# Reading a nanobody interface on a Bacteroidota polyketide cyclase-like protein

A glutamate, the only acidic residue of the site, sits in a loop beside a helix rich in leucine and isoleucine. The target that carries it is a Bacteroidota protein of the polyketide cyclase / dehydrase and lipid transport family, and the binder was a 116-residue nanobody.

Target sequence: MIQYSVNIEVPLAMVWSHFHAKIEHPENFVPGVSDVQIKEKTDDHVIRSMHISMPDGTGATVVEQITHTPYKVRYLVIDHPVYSGYVDNIAEPVSEQVTNITYVMHWVNKQSGEPFTNEEIAKNAVLKTIAHILASVSGM

Starting nanobody: EVQLVESGGGLVQAGGSLRLFCAASGFTISNRIIAWLRQAPGKRREWVALIDNEDDTLYADSVKDRFTISRDNAKNTVSLQMNSLKPEDTAIYFCARFRRNGGVLWGQGTQVTVSS

This is the structural model for those sequences.
Amino acid sequence: MIQYSVNIEVPLAMVWSHFHAKIEHPENFVPGVSDVQIKEKTDDHVIRSMHISMPDGTGATVVEQITHTPYKVRYLVIDHPVYSGYVDNIAEPVSEQVTNITYVMHWVNKQSGEPFTNEEIAKNAVLKTIAHILASVSGM
Amino acid sequence: EVQLVESGGGLVQAGGSLRLFCAASGFTISNRIIAWLRQAPGKRREWVALIDNEDDTLYADSVKDRFTISRDNAKNTVSLQMNSLKPEDTAIYFCARFRRNGGVLWGQGTQVTVSS
């Protein structure tokens, strides 16, 4: 299990709206993502497929069942040739103007049982979310 | 009064280098999330580089391996070293931080022009 957390001076609602944008447009947030398709969308969940290119030169299609509660989005792997597990994006209010962002990834190789250990992915996911929030906020 | 002031911009030929500075006044820049953004004529403002409160860094794909963000707590500045500059790097460059009330603080910007 890998995770990365940062406090940012942004209200909870702003963070939450960007978490929702990532569901339908993960290519703006996650490196190597292409061919994003929303297979099913109900009031309870989203089924999404996408192609991910890995740093080792391999690529795979992943299908995820995406659910959320205030204020967590869970991306559960339901089809991947190598991995099983989940990713969580968690927003927690620290104060009215400060939100904690936590990214949790718990993927395991289905054959070896070894966990996915590239911690750079969690850091980049959080920092990219922060960068997108900063770019989207207008101020003078 | 809390301010960020950008400097170091100018005209440079393609392949050249520039170093931008972001000076903070009215607050300490240590442990702050600071980003560089840029806006080319007729384009949306885009983020370029970010340094977080623990000095972890992130770069946009278009500038990765050419730009380096760093913090100097003694001078209360963040800088952006820009190498191997291309004409598409031409823009006004801003440094920015989050405000406590949910907005963004940035300065006037500094113009970078890369000629072919």

Numbering runs sequentially along each chain, without an antibody scheme. Every structure and outcome here was computed, and none was tested at the bench. Each variant was built on the current lead, initially the starting nanobody, and compared with it.

## 1. N101Y

Binder Asn101, in CDR3, only grazed target Gln97. Replacing it with tyrosine left predicted binding about the same. The ring rested against that glutamine, while binder Leu37 lost contact with target Ala135 and binder Asp56 settled against target Tyr4. The mutation was not kept.

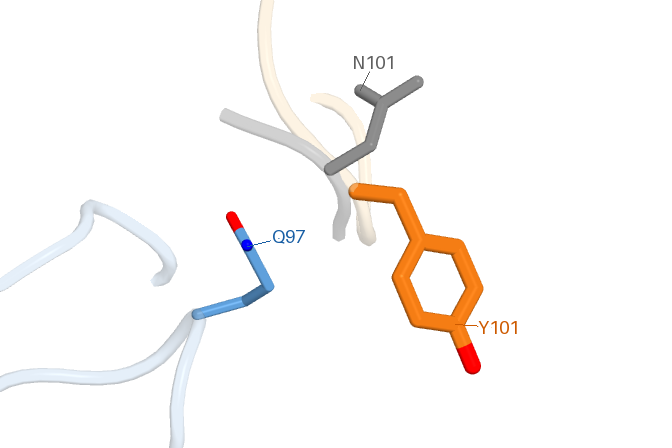
N101Y near target Gln97, with the old side chain gray, the new one orange and target residues blue. Each close-up shows one of several predicted models, with close polar atoms joined by dashes; only those that persist from model to model count as bonds in the text.

## 2. F98Q and R99S

In CDR3, Phe98 lay against target Glu9, Val10, Ile130, Ile133 and Leu134, whereas Arg99 merely brushed Glu9. The variant with glutamine and serine in their places was predicted to bind more weakly and was dropped.

Of the phenylalanine's partners, Gln98 kept only Glu9. Binder Asp56 also lost its hydrogen bond to target Tyr4, although new ones formed elsewhere. Withdrawing an aromatic ring from a hydrophobic patch is the likely cost, but the two mutations were not separated.

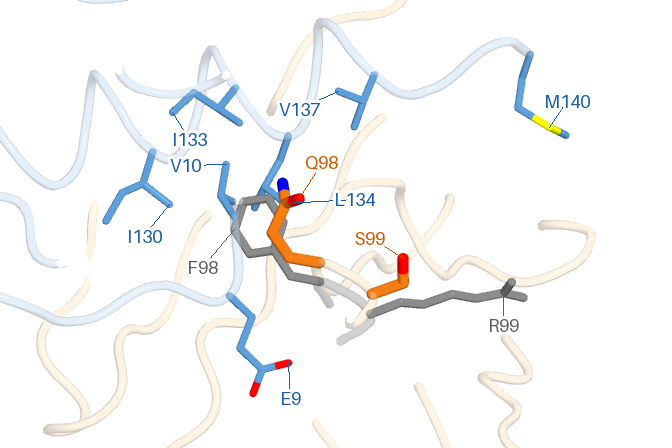
F98Q and R99S with target Glu9, Val10, Ile130, Ile133 and Leu134.

## 3. V104A

Val104, late in CDR3, leaned on target Val137 and was trimmed to alanine. The predicted effect was positive, and this variant became the current lead. Ala104 formed a backbone-to-backbone hydrogen bond with target Ser138, and binder Ala96 gained contact with target Leu134. The smaller side chain probably let the loop settle closer to the helix.

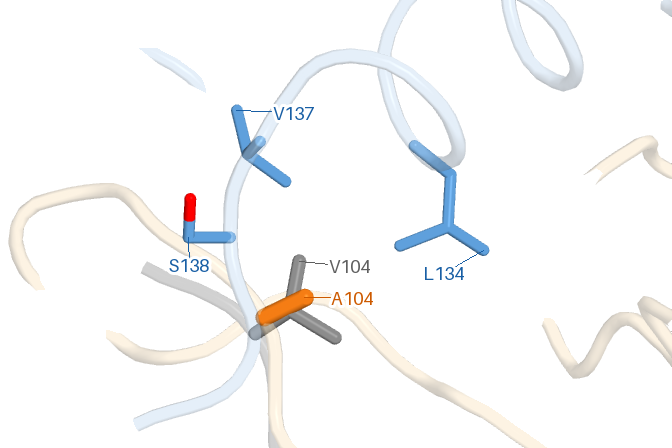
V104A with target Leu134, Val137 and Ser138.

## 4. R99K

Arg99 of CDR3 made glancing contact with target Glu9 and Met140. Lysine there made no appreciable difference to predicted binding, so the lead stood. It still skimmed Glu9, and neither basic side chain seemed closely engaged.

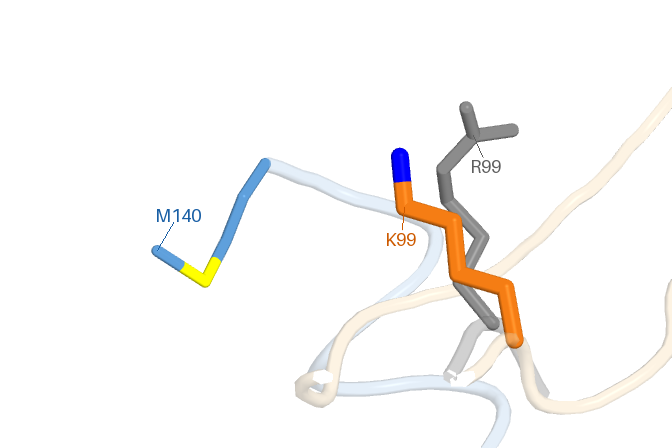
R99K beside target Met140.

## 5. R32E

Arg32, in CDR1, formed a salt bridge with target Glu9, and this mutation reversed its charge. The variant was predicted to bind much more weakly and was discarded.

Glu32 found no stable partner and the nanobody shifted. Binder Ile33 left target Ile8 and Ile130, and binder Leu50 also left Ile130. Binder Asp52 and Glu54 gained salt bridges to target Lys123, but Glu54 ended up near the like-charged target Glu120. Turning attraction to Glu9 into repulsion probably dislodged the neighboring hydrophobic contacts too.

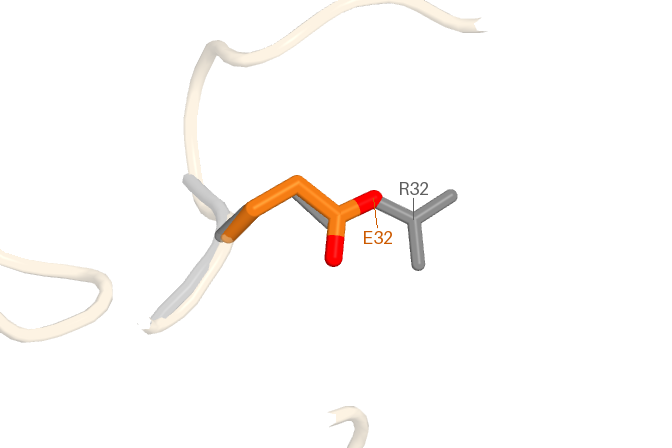
R32E with the old binder laid onto the new pose and no target residue near enough to draw.

## 6. L58V

Leu58 of CDR2 lay along target Asn124, Leu127 and Lys128. With valine in its place, the nanobody was predicted to bind more tightly, and the mutation was carried forward.

Val58 retained Leu127 and Lys128. In the framework, Asp61 gained a salt bridge to target Lys128, and Arg45 came against target Ser138. A shorter hydrophobic side chain may have allowed a better seat along the helix.

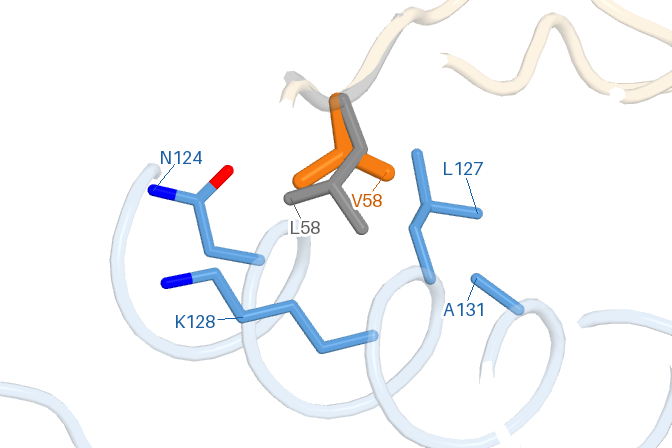
L58V with target Asn124, Leu127, Lys128 and Ala131.

## 7. T57L and R97Q

Thr57 in CDR2 skirted target Lys123, Asn124 and Leu127. Arg97 in CDR3, initially salt-bridged to target Glu9, now only brushed Glu9 and Leu134. Changing them to leucine and glutamine had a neutral predicted effect, and neither was kept. Leu57 stayed peripheral, and the binder's new Gln97 just reached Leu134. Neither position appeared to contribute much in this lead.

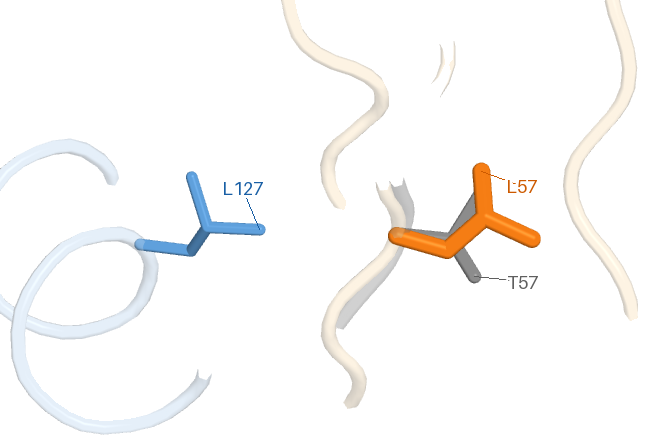
T57L beside target Leu127.

## 8. V58P and F98L

Val58 in CDR2 contacted target Leu127 and Lys128, while Phe98 in CDR3 covered target Val10, Ile130, Ile133, Leu134 and Val137. They became proline and leucine. The predicted effect was strongly negative, and the lead was retained.

No reliable binding arrangement emerged, so new contacts could not be read. Proline might have distorted the CDR2 strand, and leucine might have underfilled the hydrophobic patch. Either or both could have been responsible.

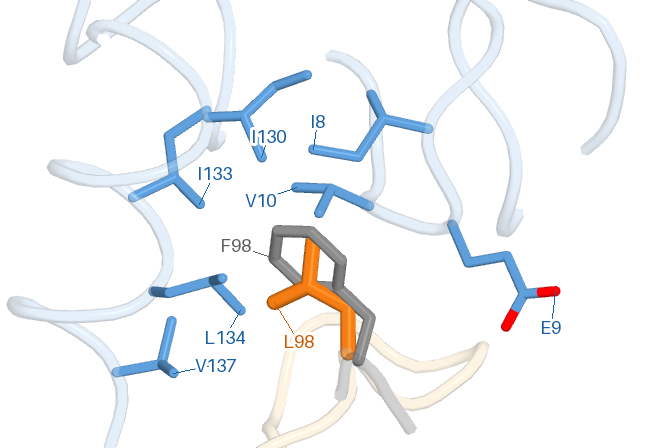
F98L with target Ile8, Val10, Ile130, Ile133, Leu134 and Val137.

## 9. G103D

Gly103 in CDR3 passed lightly over target Val137. Aspartate here gave a variant predicted to bind far more weakly, and it was rejected.

Asp103 made no lasting contact. Binder Ala104 lost its hold on target Val137, and binder Arg45 lost both packing and a hydrogen bond with target Ser138. The loop may need glycine's flexibility, or a charge may fit poorly beside the valine.

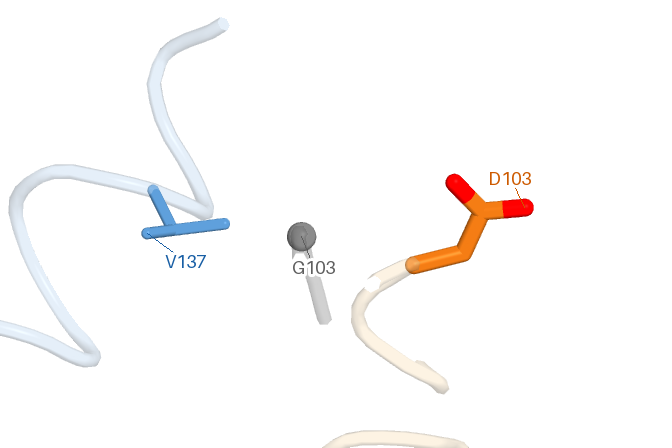
G103D near target Val137.

## 10. N101V

Binder Asn101, still only skimming target Gln97, was changed to valine. Predicted binding was essentially unchanged, as was the lead. Valine engaged the glutamine just as loosely, suggesting that a hydrophobic group had little to bury against here.

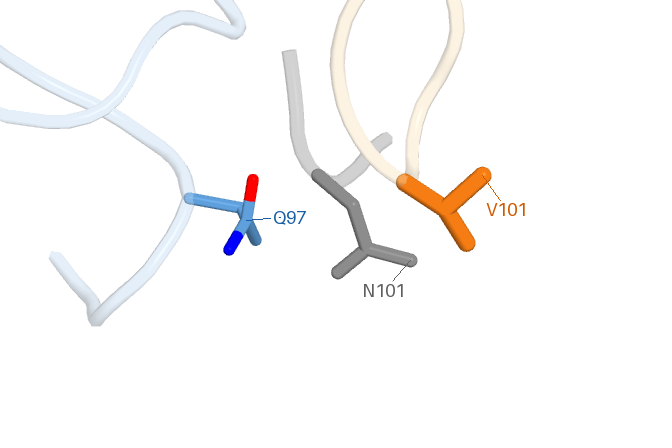
N101V near target Gln97.

## 11. G102L

Gly102 of CDR3 sat at the margin of target Pro11 and Gln97. Introducing leucine had a neutral predicted effect and was not carried forward. The side chain did nestle against target Pro11 and Met14, so the contacts alone do not explain the lack of gain.

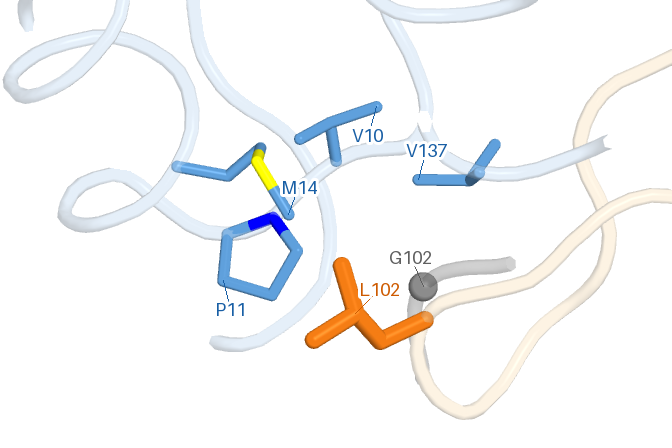
G102L with target Val10, Pro11, Met14 and Val137.

## 12. N101H

Histidine was next to replace binder Asn101, with its faint contact to target Gln97. The variant was predicted to bind about as well as the current lead, which stayed. The imidazole likewise only grazed the glutamine.

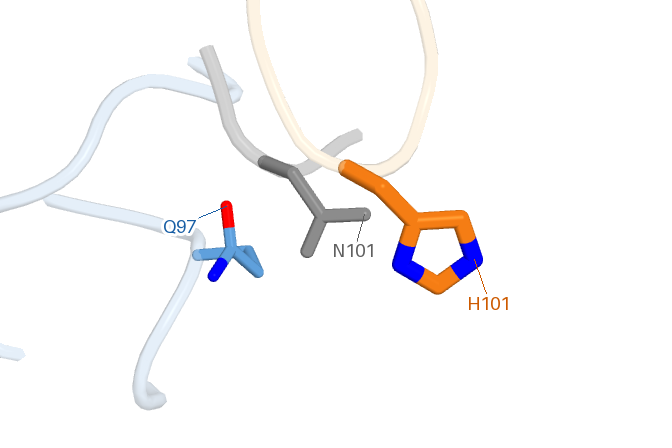
N101H near target Gln97.

## 13. D56N

Asp56 in CDR2 hydrogen-bonded to target Tyr4 and lay against target Lys123. Swapping acid for amide left predicted binding level, and aspartate was retained. Asn56 preserved the hydrogen bond but lost the lysine contact, suggesting that the negative charge was dispensable.

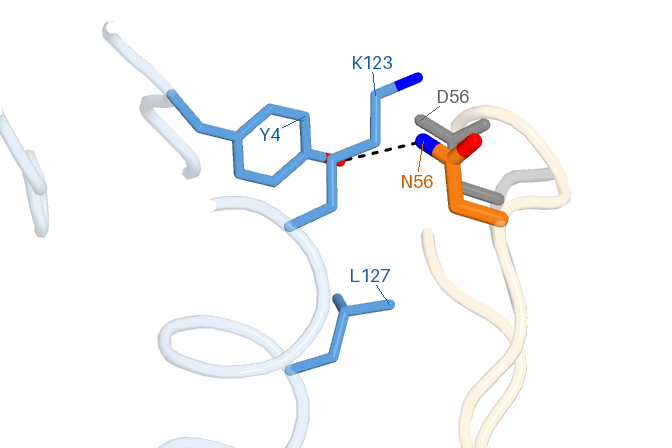
D56N with target Tyr4, Lys123 and Leu127.

## 14. N101Y

Tyrosine was tried again at binder Asn101, at the fringe of target Gln97, now alongside Ala104 and Val58. The predicted effect was neutral, and the lead stood. This time the ring only brushed the glutamine. Position 101 seemed indifferent to all the side chains tried.

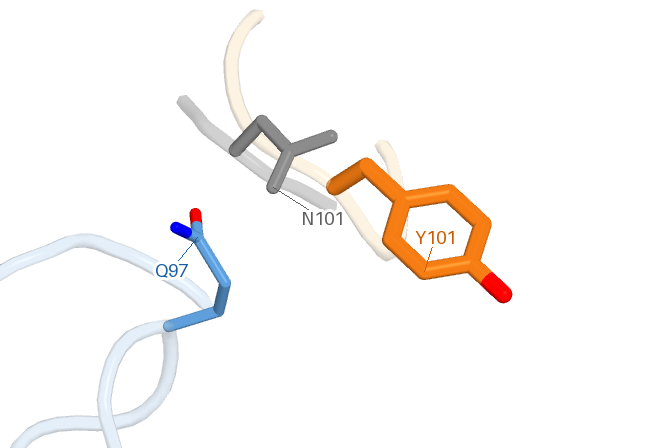
N101Y beside target Gln97.

## 15. D52N and N53Q

In CDR2, Asp52 hydrogen-bonded to target Tyr4 and rested on target Leu127, while Asn53 just reached target Val6. They became asparagine and glutamine. This variant was predicted to bind more tightly and became the current lead.

Asn52 kept both partners, and Gln53 formed a hydrogen bond to the backbone of target Asn7. Glutamine's extra reach may have helped, as may removing a charge beside the leucine. Neither mutation was tested alone.

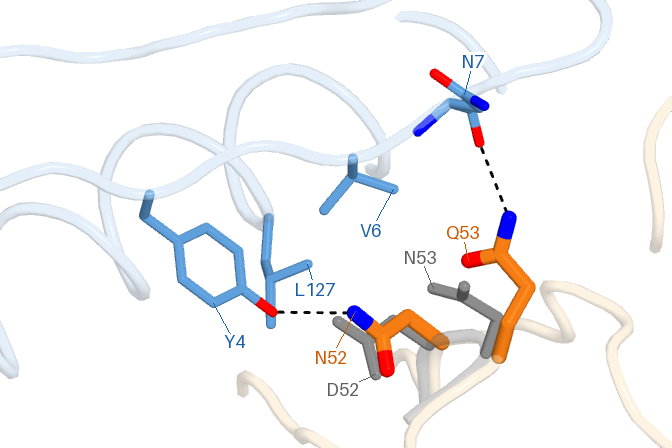
D52N and N53Q with target Tyr4, Val6, Asn7 and Leu127.

## 16. R100K

Arg100 of CDR3 had only passing contact with target Gln97. Lysine produced no clear change in predicted binding and was not kept. It remained equally peripheral, while binder Asp56 lost its packing against target Tyr4 at little apparent cost.

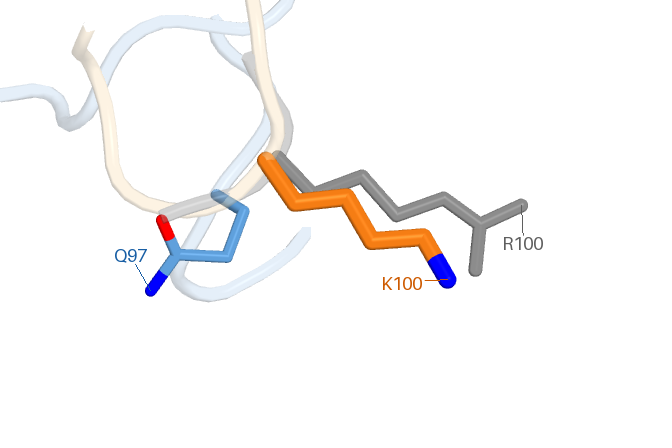
R100K near target Gln97.

## 17. L50I and R100Y

Leu50 in CDR2 lay against target Leu127, Ile130 and Ala131, and Arg100 in CDR3 skimmed target Gln97. With isoleucine and tyrosine substituted, the predicted effect was negative, so the lead was unchanged.

Ile50 kept the same partners and Tyr100 settled against the glutamine, so the contacts do not explain the decline. Isoleucine's branching or the lost positive charge might have mattered, but neither mutation was isolated.

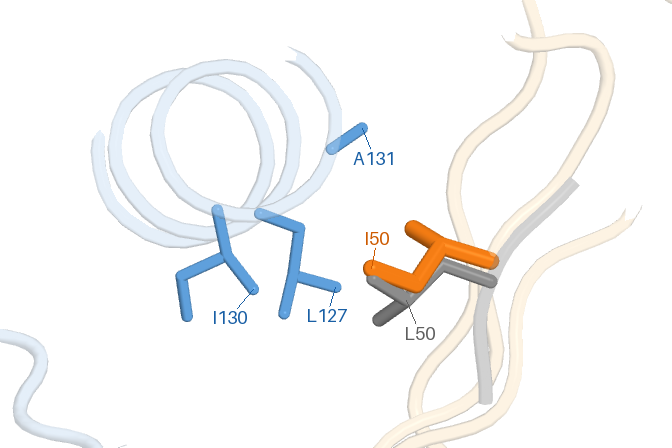
L50I with target Leu127, Ile130 and Ala131.

## The resulting nanobody

The best design was variant 15, carrying D52N, N53Q, L58V and V104A. It was predicted to bind far more tightly than the starting nanobody, with a confidently modelled interface.

Final sequence: EVQLVESGGGLVQAGGSLRLFCAASGFTISNRIIAWLRQAPGKRREWVALINQEDDTVYADSVKDRFTISRDNAKNTVSLQMNSLKPEDTAIYFCARFRRNGGALWGQGTQVTVSS

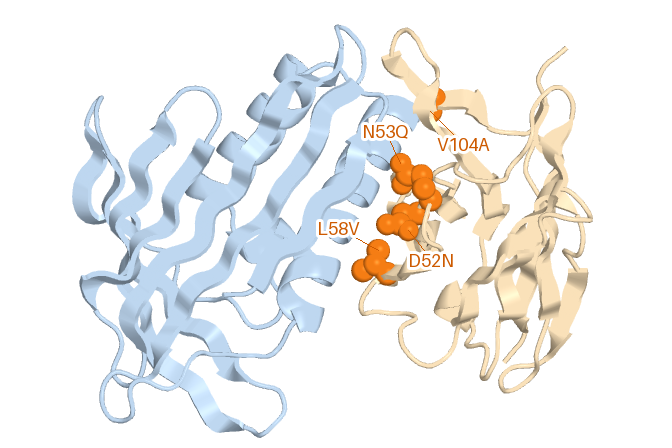
The final complex, with the target pale blue, the binder pale orange and side chains that differ from the start as orange spheres.

## What this target wants from a binder

The predictions favor hydrophobic coverage of the target helix from Leu127 to Val137. Binder Phe98, Ile33 and Leu50 supplied the center, flanked by framework Leu37, Trp47 and Trp106. Phenylalanine at 98 and leucine at 50 look worth keeping, although they were only replaced in double mutants. Compact side chains were preferred at two binder positions along the helix, valine at 58 and alanine at 104.

Around this core, the predictions favor a positive charge at binder position 32, facing target Glu9. The final model also paired binder Arg97 with Glu9, though that arginine appeared replaceable. Binder Asp61 met target Lys128, and binder Arg45 hydrogen-bonded to the backbone of target Ser138. CDR2 suited polar side chains: asparagine at 52 and aspartate or asparagine at 56 for target Tyr4, and glutamine at 53 for the backbone of target Asn7.

The predictions argue most clearly against an acid at binder position 32, aspartate in place of Gly103, and proline at 58 combined with leucine at 98. Single mutations at binder positions 99 to 102 brought no predicted gain, even when they added contacts.